Minibinder changes against a DUF1818 family protein

Target, a DUF1818 family protein from Cyanobacteriota: MIQREGEGWRLAWDGSRQPFSVLMAGEGWAAELTELEASALRDAVSDLVAQHQGLVDQLMEEESIELELERDPWWLAIEGDRSSWLLRVVLTPEAGQRAVEGSWSVAAARPFSQALQQLFGQP

Starting binder, 66 residues: RFFTLVLLFEDPDGDRNILIVRLRRSSDAERFLRRLERIFEWLRGRRALEVYIRDDDGEFWRLFRQ

Predicted complex (target, then binder):
Amino acid sequence: MIQREGEGWRLAWDGSRQPFSVLMAGEGWAAELTELEASALRDAVSDLVAQHQGLVDQLMEEESIELELERDPWWLAIEGDRSSWLLRVVLTPEAGQRAVEGSWSVAAARPFSQALQQLFGQP
Amino acid sequence: RFFTLVLLFEDPDGDRNILIVRLRRSSDAERFLRRLERIFEWLRGRRALEVYIRDDDGEFWRLFRQ
């Protein structure tokens, strides 16, 4: 079992809980994910964060940036400026499964993304 | 004094990506163009599908559409 949390976010993994072994949470909400859904989210968030980092030097403080990525089963976006941003995600799984919407505030988005990148054993 | 640059592109895996930046126009045109060049250099390795600029007055200039 792995559990990490901070102000405005939680991320936990418990292999004894199947098929939804991953819990993610923002302020006022929580959602359960399969390991495949969580792994896909981890990779997509990592890519968006890397995109933001690659553009930081081209932005002045008063300028804004939004990056969106559609990578099944996820849609995700970061919105902010060169130094701070919020994160939004939408899970649209195959028919017959539930959808999930999640968001993390500016204070939570980066720490959550860092914790998600450390989720063990996922491709 | 702001322009919004919108880039719709595919990442290396073929997934759809959008970059939206609201940039302050510099009175130094050379510096402003160099920043745009660096953003487009960042786009290298990705496949641009559509690029356009919108100003604060709502005027719109499509620079590229595949």

The target site consists of an acidic strand running from S64 to R71, the loop before it (L59 to E63) and a neighboring helix (D47 to Q58). The binder's second strand pairs with the target strand, backbone to backbone, while its first helix lies against the target helix and loop. All structures and binding outcomes here are computed predictions, not measurements.

Changes are always to the binder, and contact partners are always on the target. Each mutant is made from and compared with the template, the best design so far.

L19F/I20N alters the middle of the binder's pairing strand, where L19 rests on target L55, I65 and L67, and I20 pairs with and lies against E66. With these changes, the binder is predicted to hold the target much less firmly. F19 leaves I65 for Q51 and L69, N20 keeps only the backbone bond, and binder N17 loses its hydrogen bond to Q51. The ring may crowd the space between the target's helix and strand.

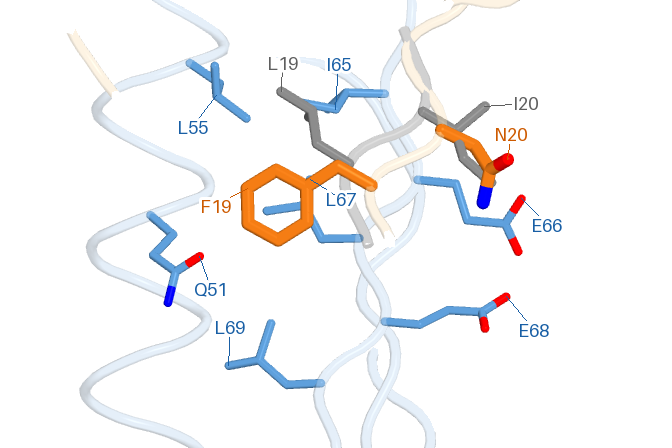
L19F/I20N near target Q51, L55 and I65 to L69, with old side chains gray, new ones orange and target residues blue. Only one of the repeated predictions is pictured each time, with dashes for its possible hydrogen bonds; a bond that most other predictions lack is treated as absent in the text.

In I20Y/L23H/I39Y/R46Q, the old I20 touches target E66, L23 touches E63, helix residue I39 touches Q58, and loop residue R46 grazes Q51. From what the model says, the set likely diminishes binding greatly. Y20 adds E68 and Y39 adds G54 and L55, while H23 stays on E63 and Q46 comes away. The added contacts do not explain the loss, though the larger rings may fit poorly.

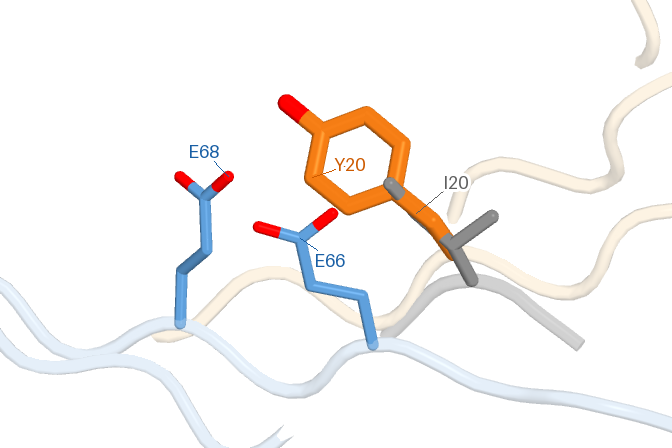
I20Y beside target E66 and E68.

F9A/N17K/V21L/L23F replaces F9, which brushes target Q51; N17, which hydrogen-bonds to Q51 and the E68 backbone; and V21 and L23, which sit on I65 and E63. The predicted hold is far looser. L21 and F23 keep their partners, and A9 has none. K17 gains a salt bridge to D47 but makes neither hydrogen bond, and binder D11 and D13 lose their bridges to R71. The new charge pair may not repay these losses.

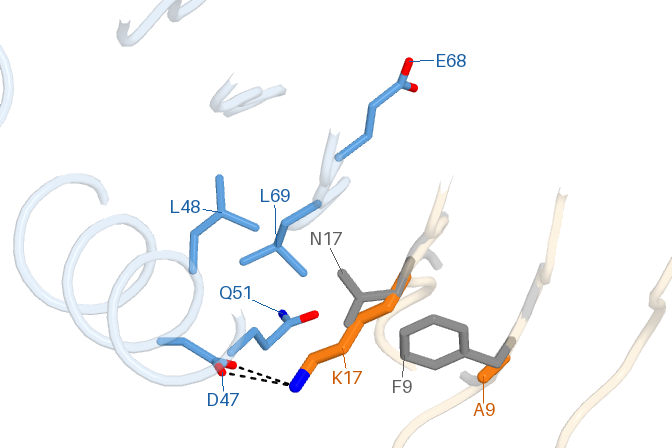
N17K and F9A near target D47, Q51, E68 and L69.

In V21I/R22S/R24V/W42E, V21 starts on target I65, R22 pairs with the S64 backbone, R24 forms a salt bridge with E62, and helix residue W42 covers Q51, G54 and L55. The modelled binder holds the target much less firmly. I21 and S22 keep their contacts, but V24 cannot form the bridge and E42 leaves Q51. Removing two arginines and adding a glutamate probably suits this acidic surface badly.

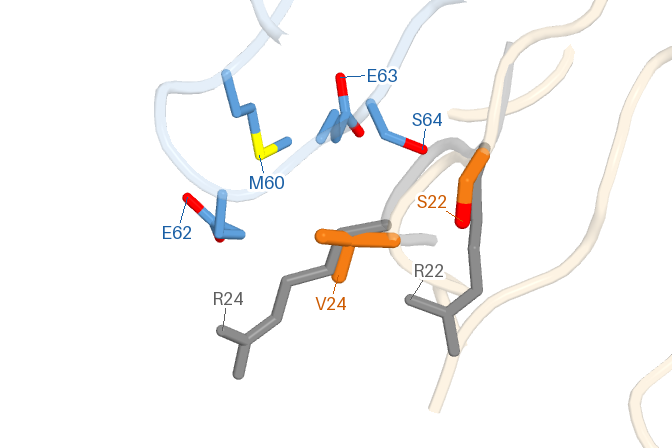
R24V and R22S near target M60, E62, E63 and S64.

I18T/I20E/L23T/R24V runs along the strand, whose old side chains lie on target E68, E66, E63 and E62, respectively. The model suggests that binding is sharply diminished. T23 gains a hydrogen bond to E63, but T18 keeps only its backbone bond, the E62 salt bridge goes, and E20 sits close to E66. Repulsion between those two glutamates is a plausible contributor.

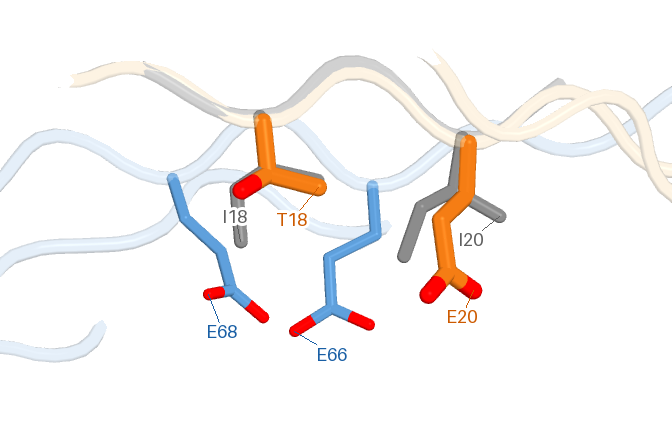
I20E and I18T opposite target E66 and E68.

L19I/I20V/R24H/R35Q affects L19 on the target's hydrophobic patch (L55, I65, L67), I20 on E66, and two arginines. R24 bridges to E62, while helix residue R35 bridges to E63, lies on M60 and bonds to the Q58 backbone. The predicted effect is a much looser hold. The model cannot place this mutant reliably, so its contacts are unknown. Losing both arginines beside the acidic loop is one possible cause.

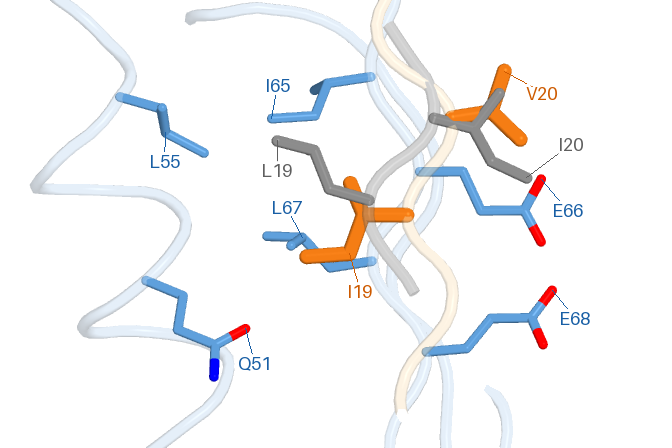
L19I and I20V, laid onto the template's pose, near target L55 and I65 to L67.

R16L/R24W replaces R16, which pairs with the backbone of target E70, and R24, the salt-bridge partner of E62. With these changes, the binder is expected to hold the target less firmly. Both positions keep their backbone bonds, and W24 rests on M60 and E63. Its ring apparently cannot stand in for the charge pair, although the charge lost at 16 may also matter.

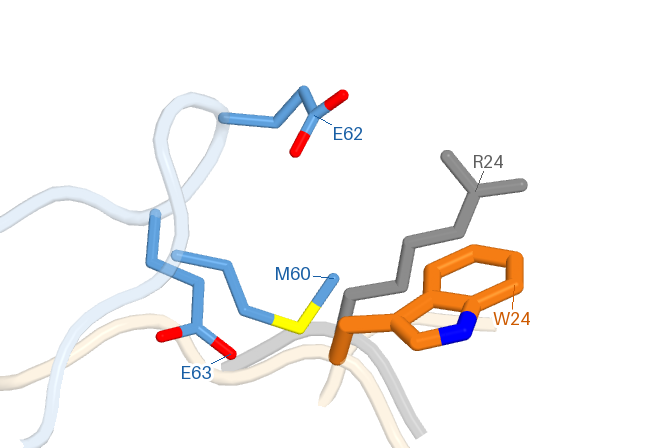
R24W beside target M60, E62 and E63.

In F2M/D15T/N17R/L23F, F2 initially touches target E62, D15 bridges to R71, N17 bonds to Q51 and E68, and L23 touches E63. From what the model says, the set likely has little effect on binding, and the template stays. M2 comes away, T15 hydrogen-bonds to R71, and F23 remains on E63. R17 bridges to D47 and, unlike lysine, keeps the Q51 hydrogen bond. These contacts may offset the lost salt bridges from binder positions 11, 13 and 15 to R71.

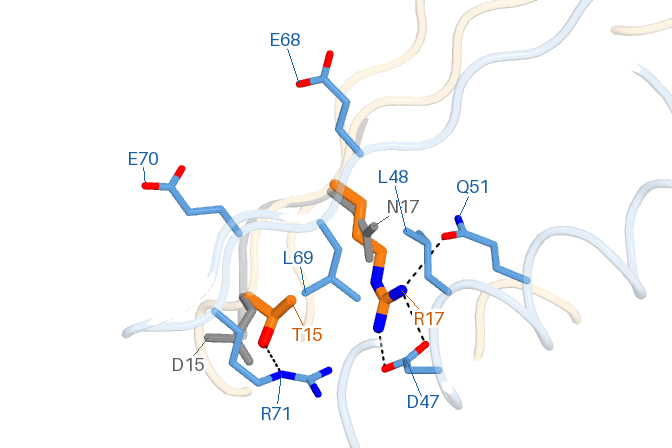
N17R and D15T near target D47, Q51, L69 and R71.

I20T/F32L changes I20, which lies against target E66, and helix residue F32, which has no lasting contact. The predicted hold is tighter, and this mutant becomes the template. T20 keeps only the backbone bond to E66, and L32 stays off the target, so the contacts do not explain the gain. Threonine favors strands and may suit the polar surroundings, or leucine may settle the binder's own fold.

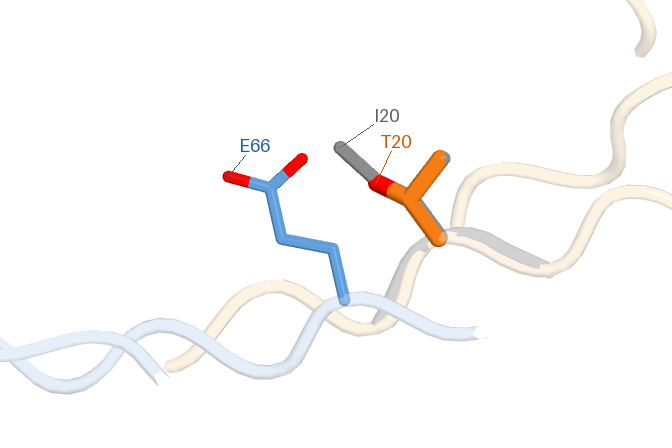
I20T opposite target E66.

R22L/W42S replaces R22, paired with target S64, and W42, spread over Q51, G54 and L55. The binder is predicted to hold the target less firmly. L22 keeps the backbone bond, but S42 reaches only L55, and binder V21 leaves I65. Glycine has no side chain, so G54 offers a flat spot that a broad ring probably covers better than serine can.

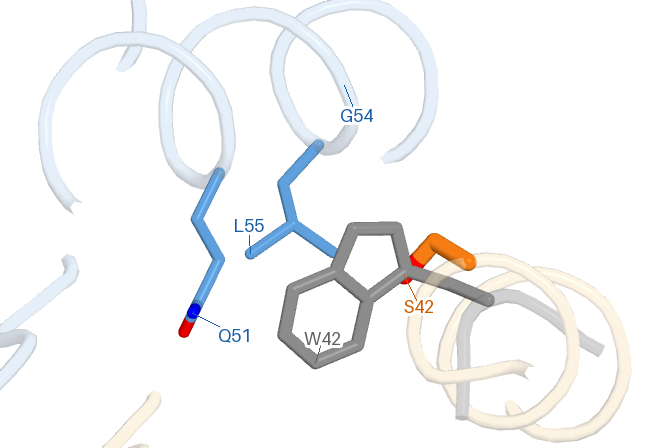
W42S against target Q51, G54 and L55.

R22Y/R35S changes R22, opposite target S64, and R35, which spans Q58, M60 and E63. According to the model, this likely weakens binding a great deal. Y22 preserves the pairing, but S35 manages only a hydrogen bond to E63, and binder R24 loses its bridge to E62. Serine seems to lack the reach and charge needed to secure the target loop.

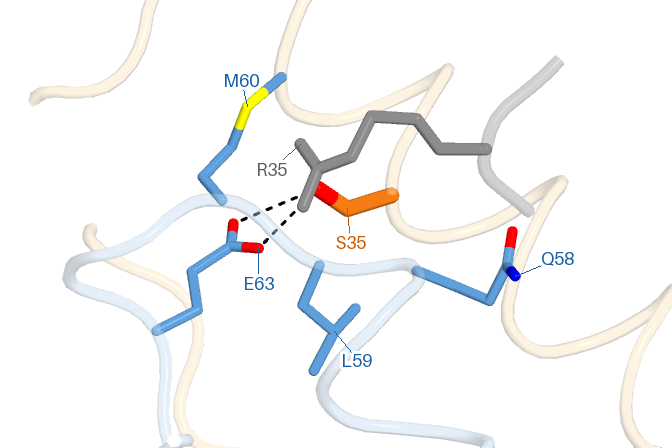
R35S near target Q58, L59, M60 and E63.

N17F/R38S replaces two hydrogen-bonding residues, N17 at target Q51 and helix residue R38 at Q58. The computed hold is much looser. F17 settles against Q51, L67 and L69, S38 loses touch with the target, and the bridge from binder D11 to R71 goes. The added hydrophobic contact seems a poor trade for the bonds to the two glutamines.

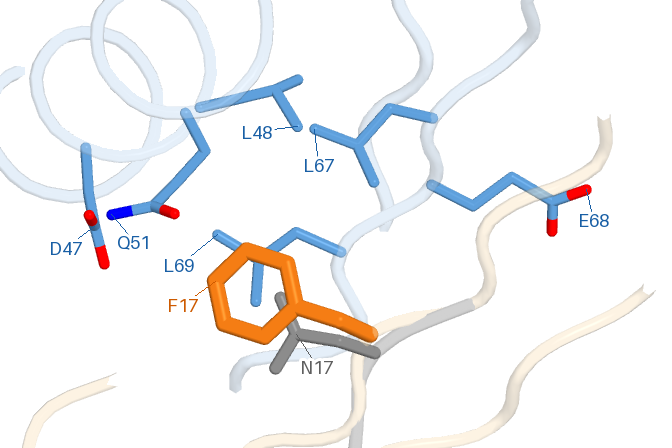
N17F near target Q51, L67 and L69.

In R24F/S26I/W42M/R54I, the old R24 engages target E62 and E63, and W42 covers the target helix. Binder S26 and R54 have no stable contacts. With this set, the modelled binder holds the target far less firmly. F24 moves to S64 and E66, I26 brushes E63, M42 misses G54, and I54 stays clear. Giving up both the E62 bridge and the tryptophan's coverage probably contributes.

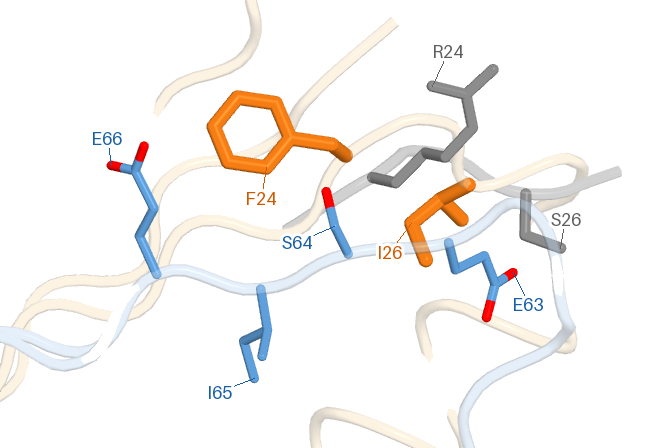
R24F and S26I near target E63 to E66, with the template laid onto the new pose.

R16N/L19Y/V21I/L23K alters strand residues that meet target E70, the hydrophobic patch, I65 and E63, respectively. The model indicates that binding likely falls steeply. It finds no dependable docking arrangement, so any reason is tentative. Tyrosine at 19 could crowd the patch, as suspected for phenylalanine.

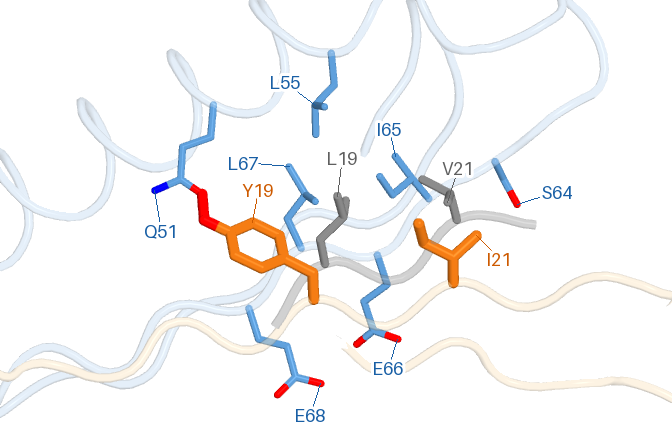
L19Y and V21I near target Q51, L55, I65 and L67.

L19H/R35L changes L19 on target L55, I65 and L67, and R35 on Q58, M60 and E63. The predicted effect is a looser hold. The binder shifts: H19 hydrogen-bonds to Q51 but leaves L55 and I65, L35 lies on L55 and Q58, and W42 slips off G54 and L55. Binder R31 takes over R35's loop contacts, which suggests that the loop favors an arginine, though this does not rescue the mutant.

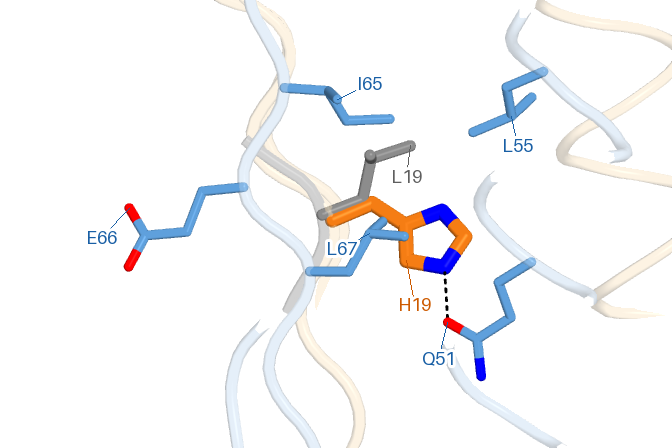
L19H near target Q51, L55, I65 and L67.

R22Y/R35K/R38I/I39K replaces R22, paired with target S64, and three helix residues that all meet Q58. The binder is expected to hold the target much less firmly. It docks differently, with Y22 pairing with E66 instead of S64. K35 touches only Q58, I38 comes away, and K39 just grazes G54. The helix contacts may help keep the strands in register.

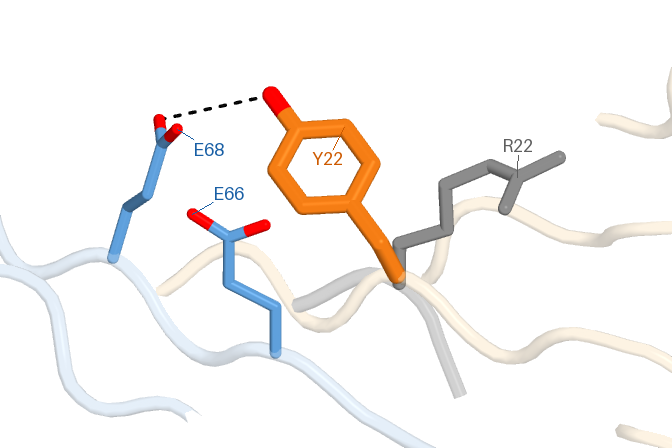
R22Y near target E66 and E68, with the template laid onto the new pose.

I18H/L23K replaces I18, which pairs with and lies against target E68, and L23, which rests on E63. From what the model says, the pair likely diminishes binding greatly. The binder's position is too uncertain to read contacts. Histidine favors strands less than isoleucine, but L23K also appears in another mutant that cannot be placed, so either could be responsible.

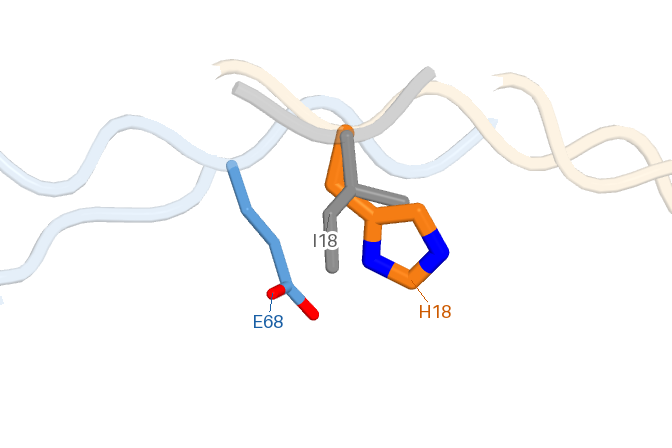
I18H opposite target E68.

In L19A/V21I/L36V/R44Q, L19 starts on target L55, I65 and L67, V21 starts on I65, and helix residues L36 and R44 have no regular contacts. The predicted hold is tighter, and this mutant becomes the template. A19 only skims E66 and L67, I21 stays on I65, and V36 and Q44 remain off the target. Binder I39 now reaches L55. A small residue at 19 may let the helices sit closer, consistent with the losses seen with bulkier replacements, but no change is isolated.

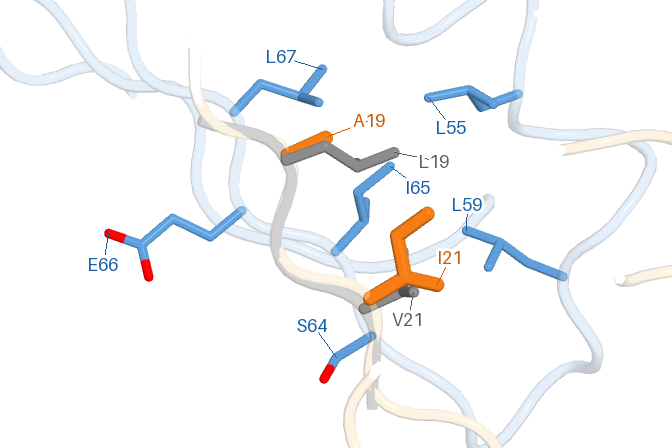
L19A and V21I near target L55, L59, I65 and L67.

N17Y/R22S replaces N17, hydrogen-bonded to target Q51, and R22, paired with S64. With these changes, the binder is predicted to hold the target much less firmly. S22 keeps the pairing, and Y17 lies against L48, Q51, L67 and L69. The Q51 hydrogen bond disappears, as do binder D11's bridge to R71 and R35's bond to the Q58 backbone. As with phenylalanine, a ring at 17 seems to cost more in polar contacts than it returns in packing.

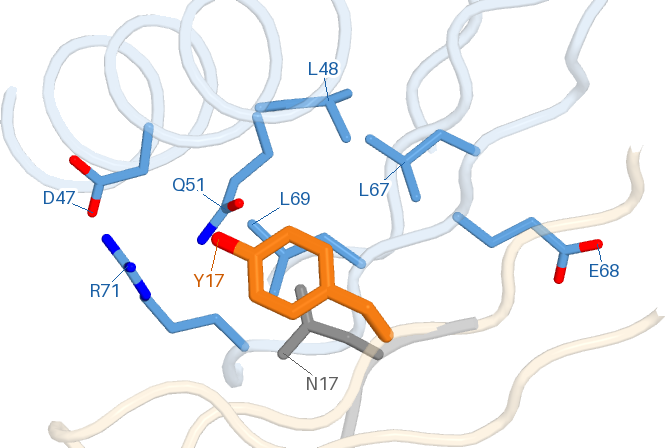
N17Y near target L48, Q51, L67 and L69.

The best design overall carries I20T/F32L and L19A/V21I/L36V/R44Q. It is predicted to bind far better than the starting binder, and its interface is modelled with confidence.

Its sequence: RFFTLVLLFEDPDGDRNIATIRLRRSSDAERLLRRVERIFEWLQGRRALEVYIRDDDGEFWRLFRQ

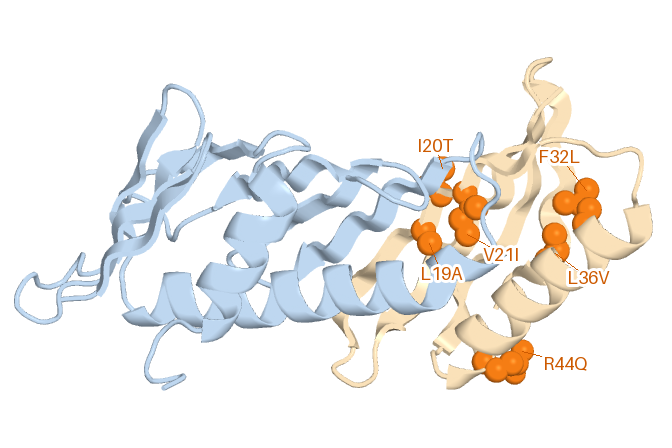
The final complex, with the target pale blue, the binder pale orange and side chains that differ from the start as orange spheres.

The predictions favor a binder whose positions 16, 18, 20 and 22 pair with the backbone of target E70, E68, E66 and S64. The best design has isoleucine at 18, threonine at 20, a small alanine at 19 and isoleucine at 21 against target I65. Position 17 appears to need a side chain that hydrogen-bonds to target Q51, such as asparagine or arginine.

At the target's acidic loop, the model favors arginines at binder positions 24 and 35, bridging to E62 and E63. Every replacement of arginine 22 also comes with weaker predicted binding, although its contacts do not show why. On the target helix, the favored set is binder R38 on Q58, I39 on L55 and Q58, and W42 across Q51, G54 and L55.

The predictions argue against rings at binder positions 17 and 19, glutamate facing target E66, smaller residues at 42 and loss of positive charge beside the loop. Because every mutant combines changes, these preferences are inferred from recurring patterns rather than established one residue at a time.